A tryptophan on a loop of the target, a DUF1829 domain-containing protein from Bifidobacterium, lies against the third helix of a 72-residue minibinder. Around it are hydrophobic strand residues and several charged side chains.

Target: MEGAQFRGKSGLLCRYDFVLPFTSKQTERFCTSITRPSQRLISSTLFSWEDTQTARKTPSELVVFLNDSDRRIDNQLITALEKYNAYPIKWSEREFKENLYKLAS

Starting binder: MTLYEKYIGKFEKAVSDKDLEAVKKVGGKVSKESGNSIYFTPTPTDGEELNEEQKLQQLALFVYFFLLAFKD

A model of the two together, with the target as the first chain:
């Protein structure tokens, strides 16, 4: 089984866990997870996302699942994702209504 | 009955039993029945390898968020 892979503007393959389809209420949403968030992994994720977006013609959004069950996530990482218009969902907040709405098909 | 409703109980039991293969099975069945391709690659930490509990946690995180997409 293969997930979503896209060739970015850089020529590198960018991988995502799964893609939720465009609907009348939601854009296409590229979903990826980071089990142990770090500045390096967030930066790599954002680079890949920018690389993917530049190569695509249709509007799409990035949703990033963040594991906060072992350690609290540095707010700077959340802020960085949000400044690049990625939608972060922490594991502890996985069932908040706004987050469920973002994932709804 | 939604795919979430169909599989959430099996998912929770698999996690409680620490049964990594059962978690993979839930993910695969949901993928097949929803028509959504999924891709699981263990996410490295910065230079550290994941132990077995962390591998289960990583897979469970992935499968659970996938299931949430079908909760409605």
């Amino acid at each position: 089984m293969e997930g979503a892979q896209f060739r970015g503007k850089s020529g590198l393959l960018c991988r995502y866990d799964f893609v939720l389809p465009f609907t009348s209420k939601q854009t296409e949403r590229f979903c990826t997870s980071i089990t142990r968030p770090s500045q390096r992994l967030i930066s790599s994720t954002l680079f890949s996302w920018e690389d993917t977006q530049t190569a695509r013609k249709t509007p799409s959004e990035l949703v990033v699942f963040l594991n906060d069950s072992d350690r609290r996530i540095d707010n700077q990482l959340i802020t960085a994702l949000e400044k690049y218009n990625a939608y972060p969902i922490k594991w502890s907040e996985r069932e908040f209504k706004e987050n469920l709405y973002k994932l709804a098909s | 009955m939604t795919l979430y409703e169909k599989y959430i109980g099996k998912f929770e039991k698999a996690v409680s039993d620490k049964d990594l293969e059962a978690v993979k099975k839930v993910g695969g069945k949901v993928s097949k029945e929803s028509g959504n391709s999924i891709y699981f690659t263990p996410t490295p930490t910065d230079g550290e390898e994941l132990n077995e509990e962390q591998k289960l946690q990583q897979l469970a995180l992935f499968v659970y968020f996938f299931l949430l997409a079908f909760k409605d």

All structures and effects on binding here are a model's plausible estimates, not measurements. Each step mutates the binder and is compared with the baseline, the best design so far.

## Step 1: Y64W

What does Y64W do in helix 3?

Prediction: It is expected to destabilize the complex. Binder Y64 rests on target W91 and R94 and hydrogen-bonds to E95. Tryptophan may be too bulky here, but the variant cannot be placed reliably.

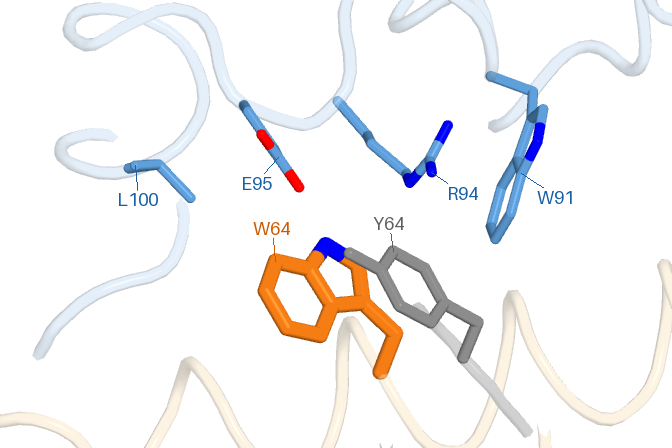
Y64W beside target W91, R94 and E95, with the old side chain gray, the new one orange and target residues blue. The close-ups each come from a single predicted structure, whose polar contacts are dashed; the description keeps to bonds found in a majority of the models.

## Step 2: D46E, Q57N, A69V

How do three conservative mutations fare together?

Prediction: A predicted loss. In the baseline, D46 pairs with target R40, Q57 hydrogen-bonds to target D70, and A69 touches target L20. The variant's placement is uncertain, so its contacts cannot explain the loss.

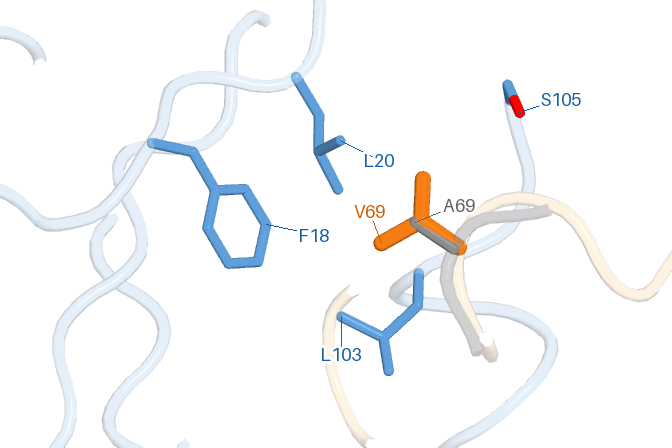
A69V laid onto the baseline pose, near target L20 and S105.

## Step 3: N36I, Y39N, T45E

What follows from these three loop mutations?

Prediction: A large predicted gain, and all three enter the baseline. Binder I36 settles against target P21. Binder N39 gives up the tyrosine's contacts with target E2, G3 and R15 but keeps the backbone hydrogen bond to D17.

Where T45 had no lasting contact, binder E45 lies against target I34, T35 and L41, hydrogen-bonding to T35 and the backbone of T35 and R36. Carboxylates suit backbone amides, so this may anchor the loop, although no mutation is tested alone.

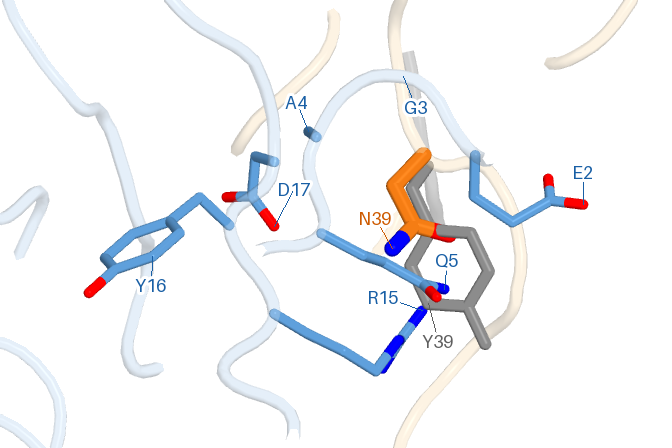
Y39N near target E2, G3, R15 and D17.

## Step 4: Y4H, T43D, F62N

Do these more polar side chains matter?

Prediction: Modelled binding barely changes. Binder N62 stays against target D17, as the phenylalanine did, and adds hydrogen bonds to D17 and S33, perhaps only repaying the cost of shedding water. Binder positions 4 and 43 lose marginal contacts.

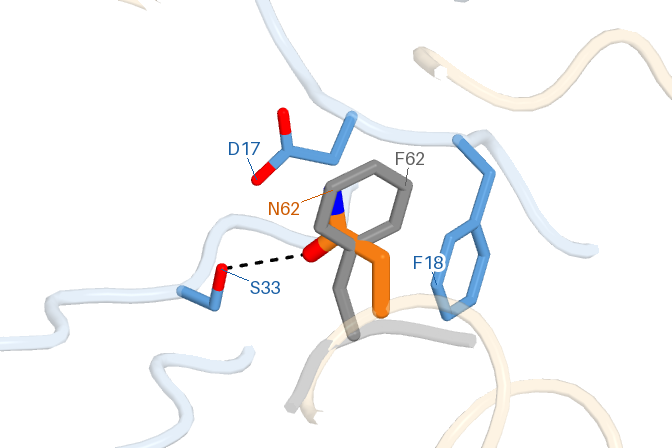
F62N with target D17, F18 and S33.

## Step 5: F65I

What happens when binder F65 becomes isoleucine?

Prediction: This is predicted to destabilize the complex greatly. The ring sits among target F65, I89, W91 and R94. Isoleucine touches target F18, F65 and W91 but misses I89 and R94, suggesting that a short, branched side chain underfills the pocket.

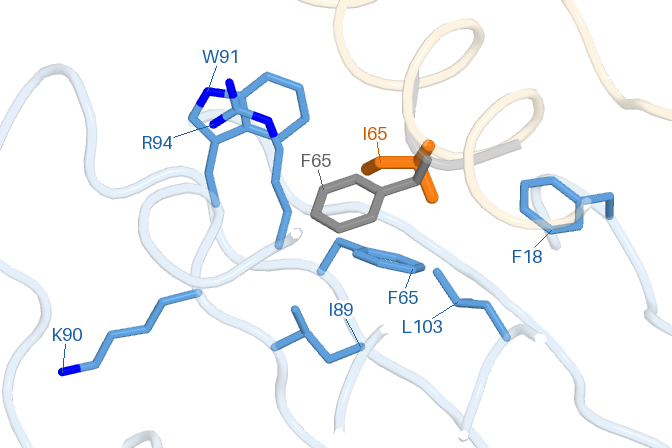
F65I among target F18, F65, I89, W91 and R94.

## Step 6: T43Q, Y64R, F66I

How does replacing two aromatics, alongside T43Q, turn out?

Prediction: The result is a predicted loss. Binder R64 forms a salt bridge with target E95 but abandons the tyrosine's packing on W91 and R94. Binder I66 still meets target F18, and binder Q43 finds no stable partner. Hydrogen bonds to target S38 and D70 also disappear, so the cause remains unresolved.

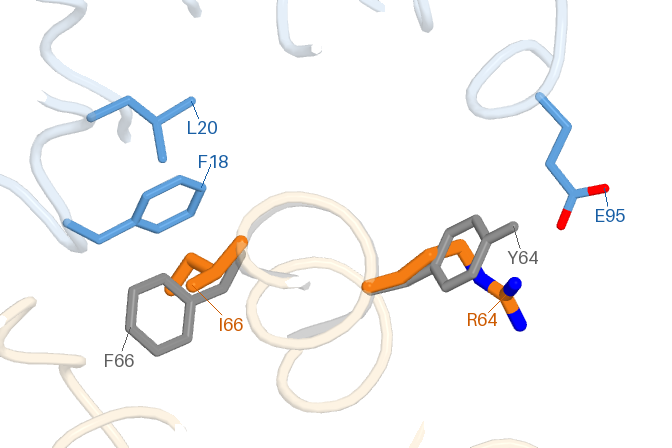
Y64R and F66I near target F18, L20 and E95, with the old binder laid onto the new pose.

## Step 7: F62K

What does lysine do at binder position 62?

Prediction: F62K is predicted to stabilize the complex and joins the baseline. Lysine preserves the packing against target D17 and adds a salt bridge to it. Since neutral asparagine brought no advantage in step 4's combination, complementary charge is the likely reason.

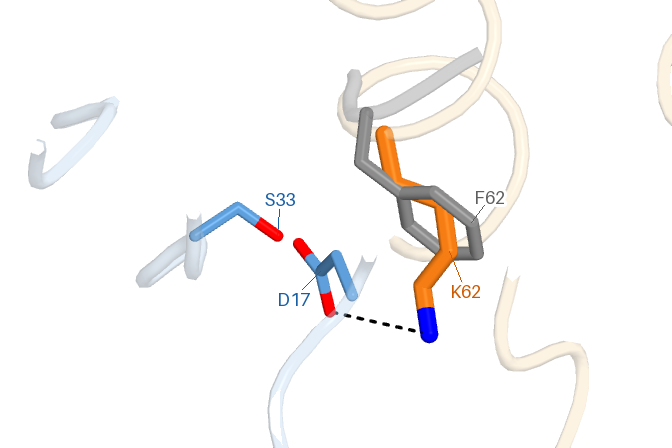
F62K beside target D17 and S33.

## Step 8: D72N

Does neutralizing the binder's C-terminal side chain matter?

Prediction: No appreciable change is predicted. Neither aspartate nor asparagine holds a contact with the target.

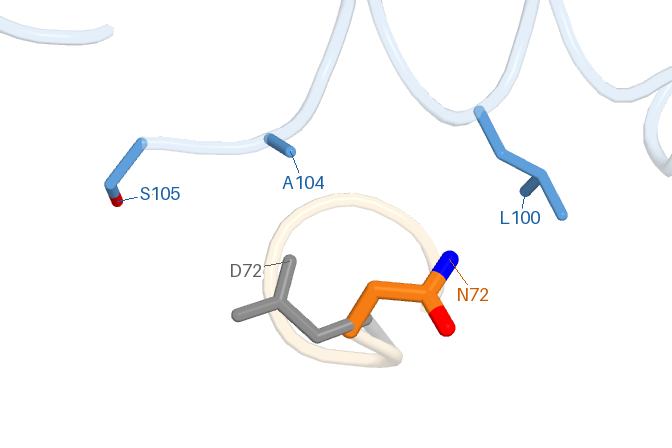
D72N with target L100, A104 and S105.

## Step 9: Q57E, L61I, D72N

What if two helix mutations accompany D72N?

Prediction: Computed binding stays level. Binder E57 trades a hydrogen bond to target D70 for one to N67 and touches T35, but brings negative charge near D70. Binder I61 keeps target W91 while exchanging S33 and T35 for N67, and binder N72 only grazes target L100. These effects may cancel.

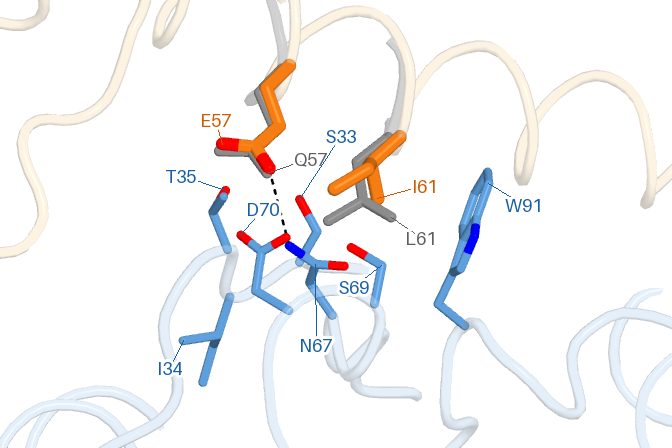
L61I and Q57E near target T35, N67, D70 and W91.

## Step 10: G28E, F40L, D46N, L68M

How do four scattered mutations add up?

Prediction: They give a predicted gain and are carried forward. Binder L40 rests on target M1, which the phenylalanine only brushed, and binder E28 comes just within reach of it. Binder N46 replaces salt bridges to target R36 and R40 with packing on R40 and L41. Binder M68 keeps target L100 but releases R94. Better packing may be responsible, though no single mutation can be credited.

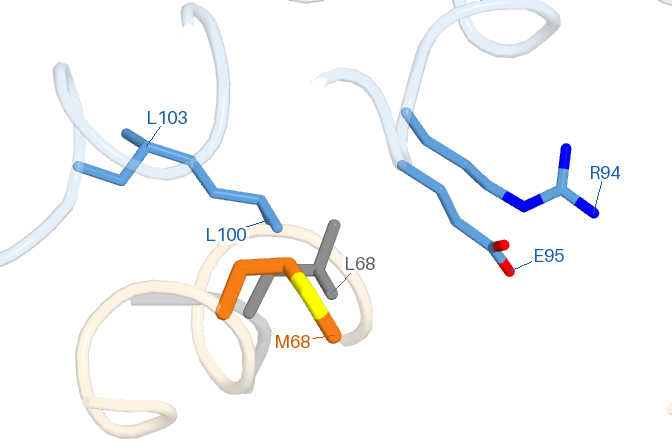
L68M near target R94, E95, L100 and L103.

## Step 11: Q57F, F65Y, F66Y

What comes of adding a ring and two hydroxyls to helix 3?

Prediction: The complex is predicted to be about as stable. Binder F57 swaps the hydrogen bond to target D70 for packing on T35, N67 and W91. Both tyrosines retain the phenylalanines' partners, consistent with the ring being what matters at binder position 65.

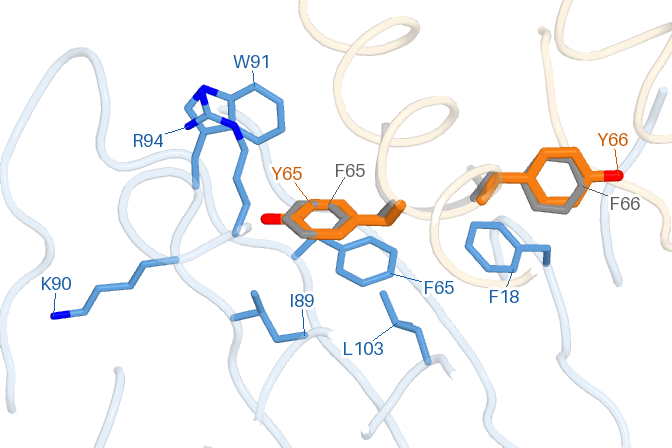
F65Y and F66Y among target F18, F65, I89 and W91.

## Step 12: L61M, M68L, D72N

What if leucine and methionine trade places, with D72N added?

Prediction: Neither gain nor loss is predicted. Binder M61 keeps the leucine's partners except target L66, binder L68 reaches target L103 as well as L100, and binder N72 stays free. Either hydrophobic side chain seems acceptable at 61 and 68.

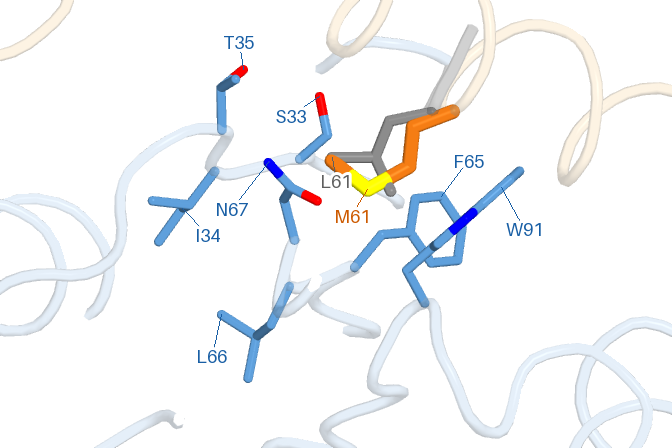
L61M near target S33, F65, L66, N67 and W91.

## Step 13: I38D, Y64D, M68I, D72L

What results from redistributing acidic and hydrophobic side chains?

Prediction: Expected binding is much the same. Binder D38 still touches target F18. Binder D64 replaces ring packing with a hydrogen bond to target W91 and a salt bridge to R94. Binder I68 shifts from target L100 to R94 and E95, while binder L72 picks up target L100, Y101 and A104. The new contacts may offset those lost.

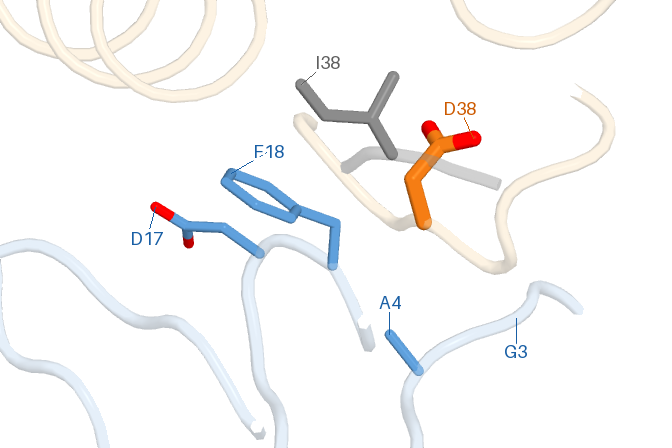
I38D near target G3, A4, D17 and F18.

## Step 14: A69F

What does a much larger side chain do at binder position 69?

Prediction: It leaves predicted stability essentially unchanged. Alanine touches target L20, whereas phenylalanine also reaches P21, T23, A104 and S105, with backbone hydrogen bonding to S105. The contacts do not explain why no gain follows.

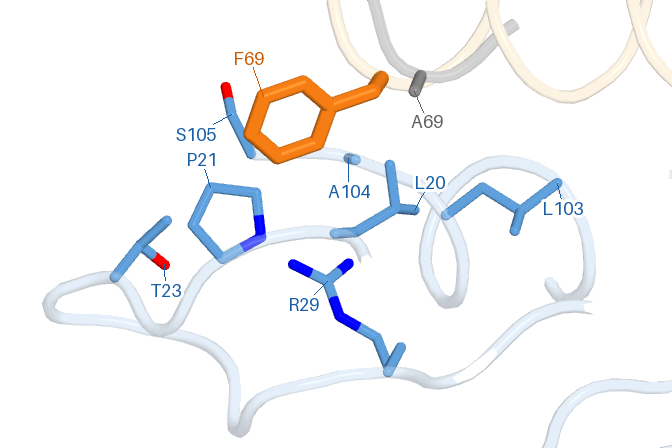
A69F near target L20, P21, T23, A104 and S105.

## Step 15: E28A, K32G, S37Q, N39V

How do these mutations in helix 2 and the following loop fare?

Prediction: They tie with the baseline in modelled binding. Binder positions 28 and 32 lose faint contacts with target M1, and binder Q37 touches target G3 without serine's hydrogen bond. Binder V39 retains the backbone bond to target D17, which needs no polar side chain.

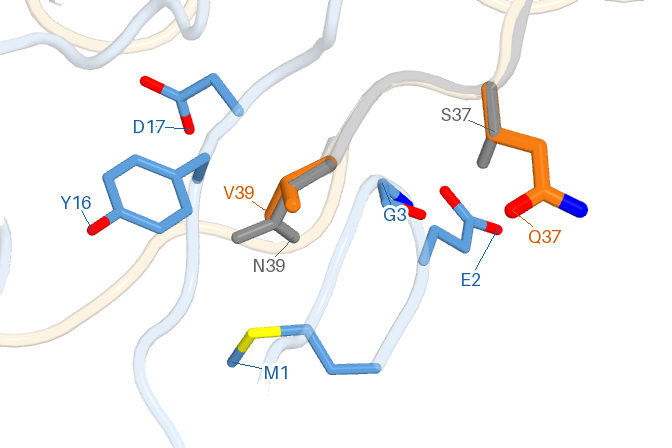
N39V and S37Q near target E2, G3 and D17.

## Step 16: L40Y, Y64M, F65I, F66L

What happens when helix 3 gives up three rings and the loop acquires one?

Prediction: A large predicted loss. Binder Y40 leaves target M1, binder M64 keeps target W91 but loses R94, and binder L66 stays on target F18. Binder I65 loses target I89, R94 and L103. F65I alone was very costly in step 5, so it is the leading suspect.

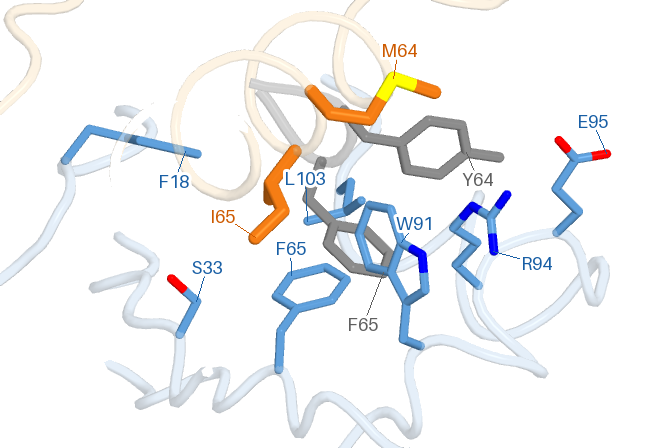
F65I and Y64M among target F18, F65, W91, R94 and L103.

## What the target wants

The best design is the baseline from step 10, a large predicted gain over the start. It carries G28E, N36I, Y39N, F40L, T45E, D46N, F62K and L68M.

Final binder: MTLYEKYIGKFEKAVSDKDLEAVKKVGEKVSKESGISINLTPTPENGEELNEEQKLQQLALKVYFFLMAFKD

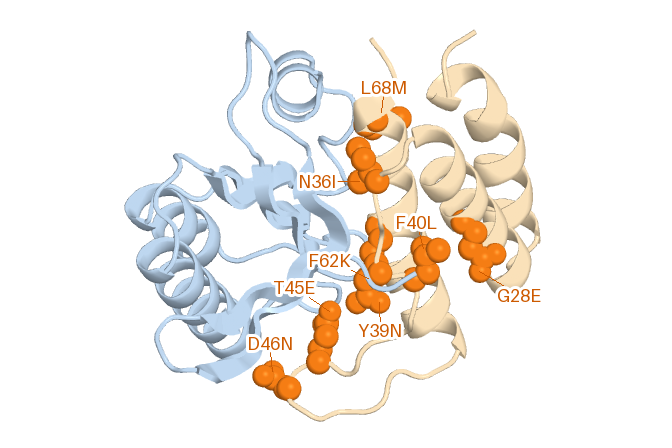
The final complex, with the target pale blue, the binder pale orange and side chains that differ from the start as orange spheres.

The predictions favor an aromatic ring at binder position 65, in the pocket formed by target F65, I89, W91 and R94, and a lysine at binder position 62 facing target D17. Leucine or methionine serves at binder positions 61 and 68. In the binder's loop, they favor a backbone hydrogen bond from position 39 to target D17 and a glutamate at 45 against target T35 and R36, although that evidence comes from combined mutations.

Binder positions 57, 69 and 72 show no predicted benefit from extra contacts. Tyrosine suits binder position 64, where aspartate is tolerated in one combination and arginine and methionine appear only in losing ones. The clearest choices to avoid in the binder are tryptophan at 64 and, above all, isoleucine at 65.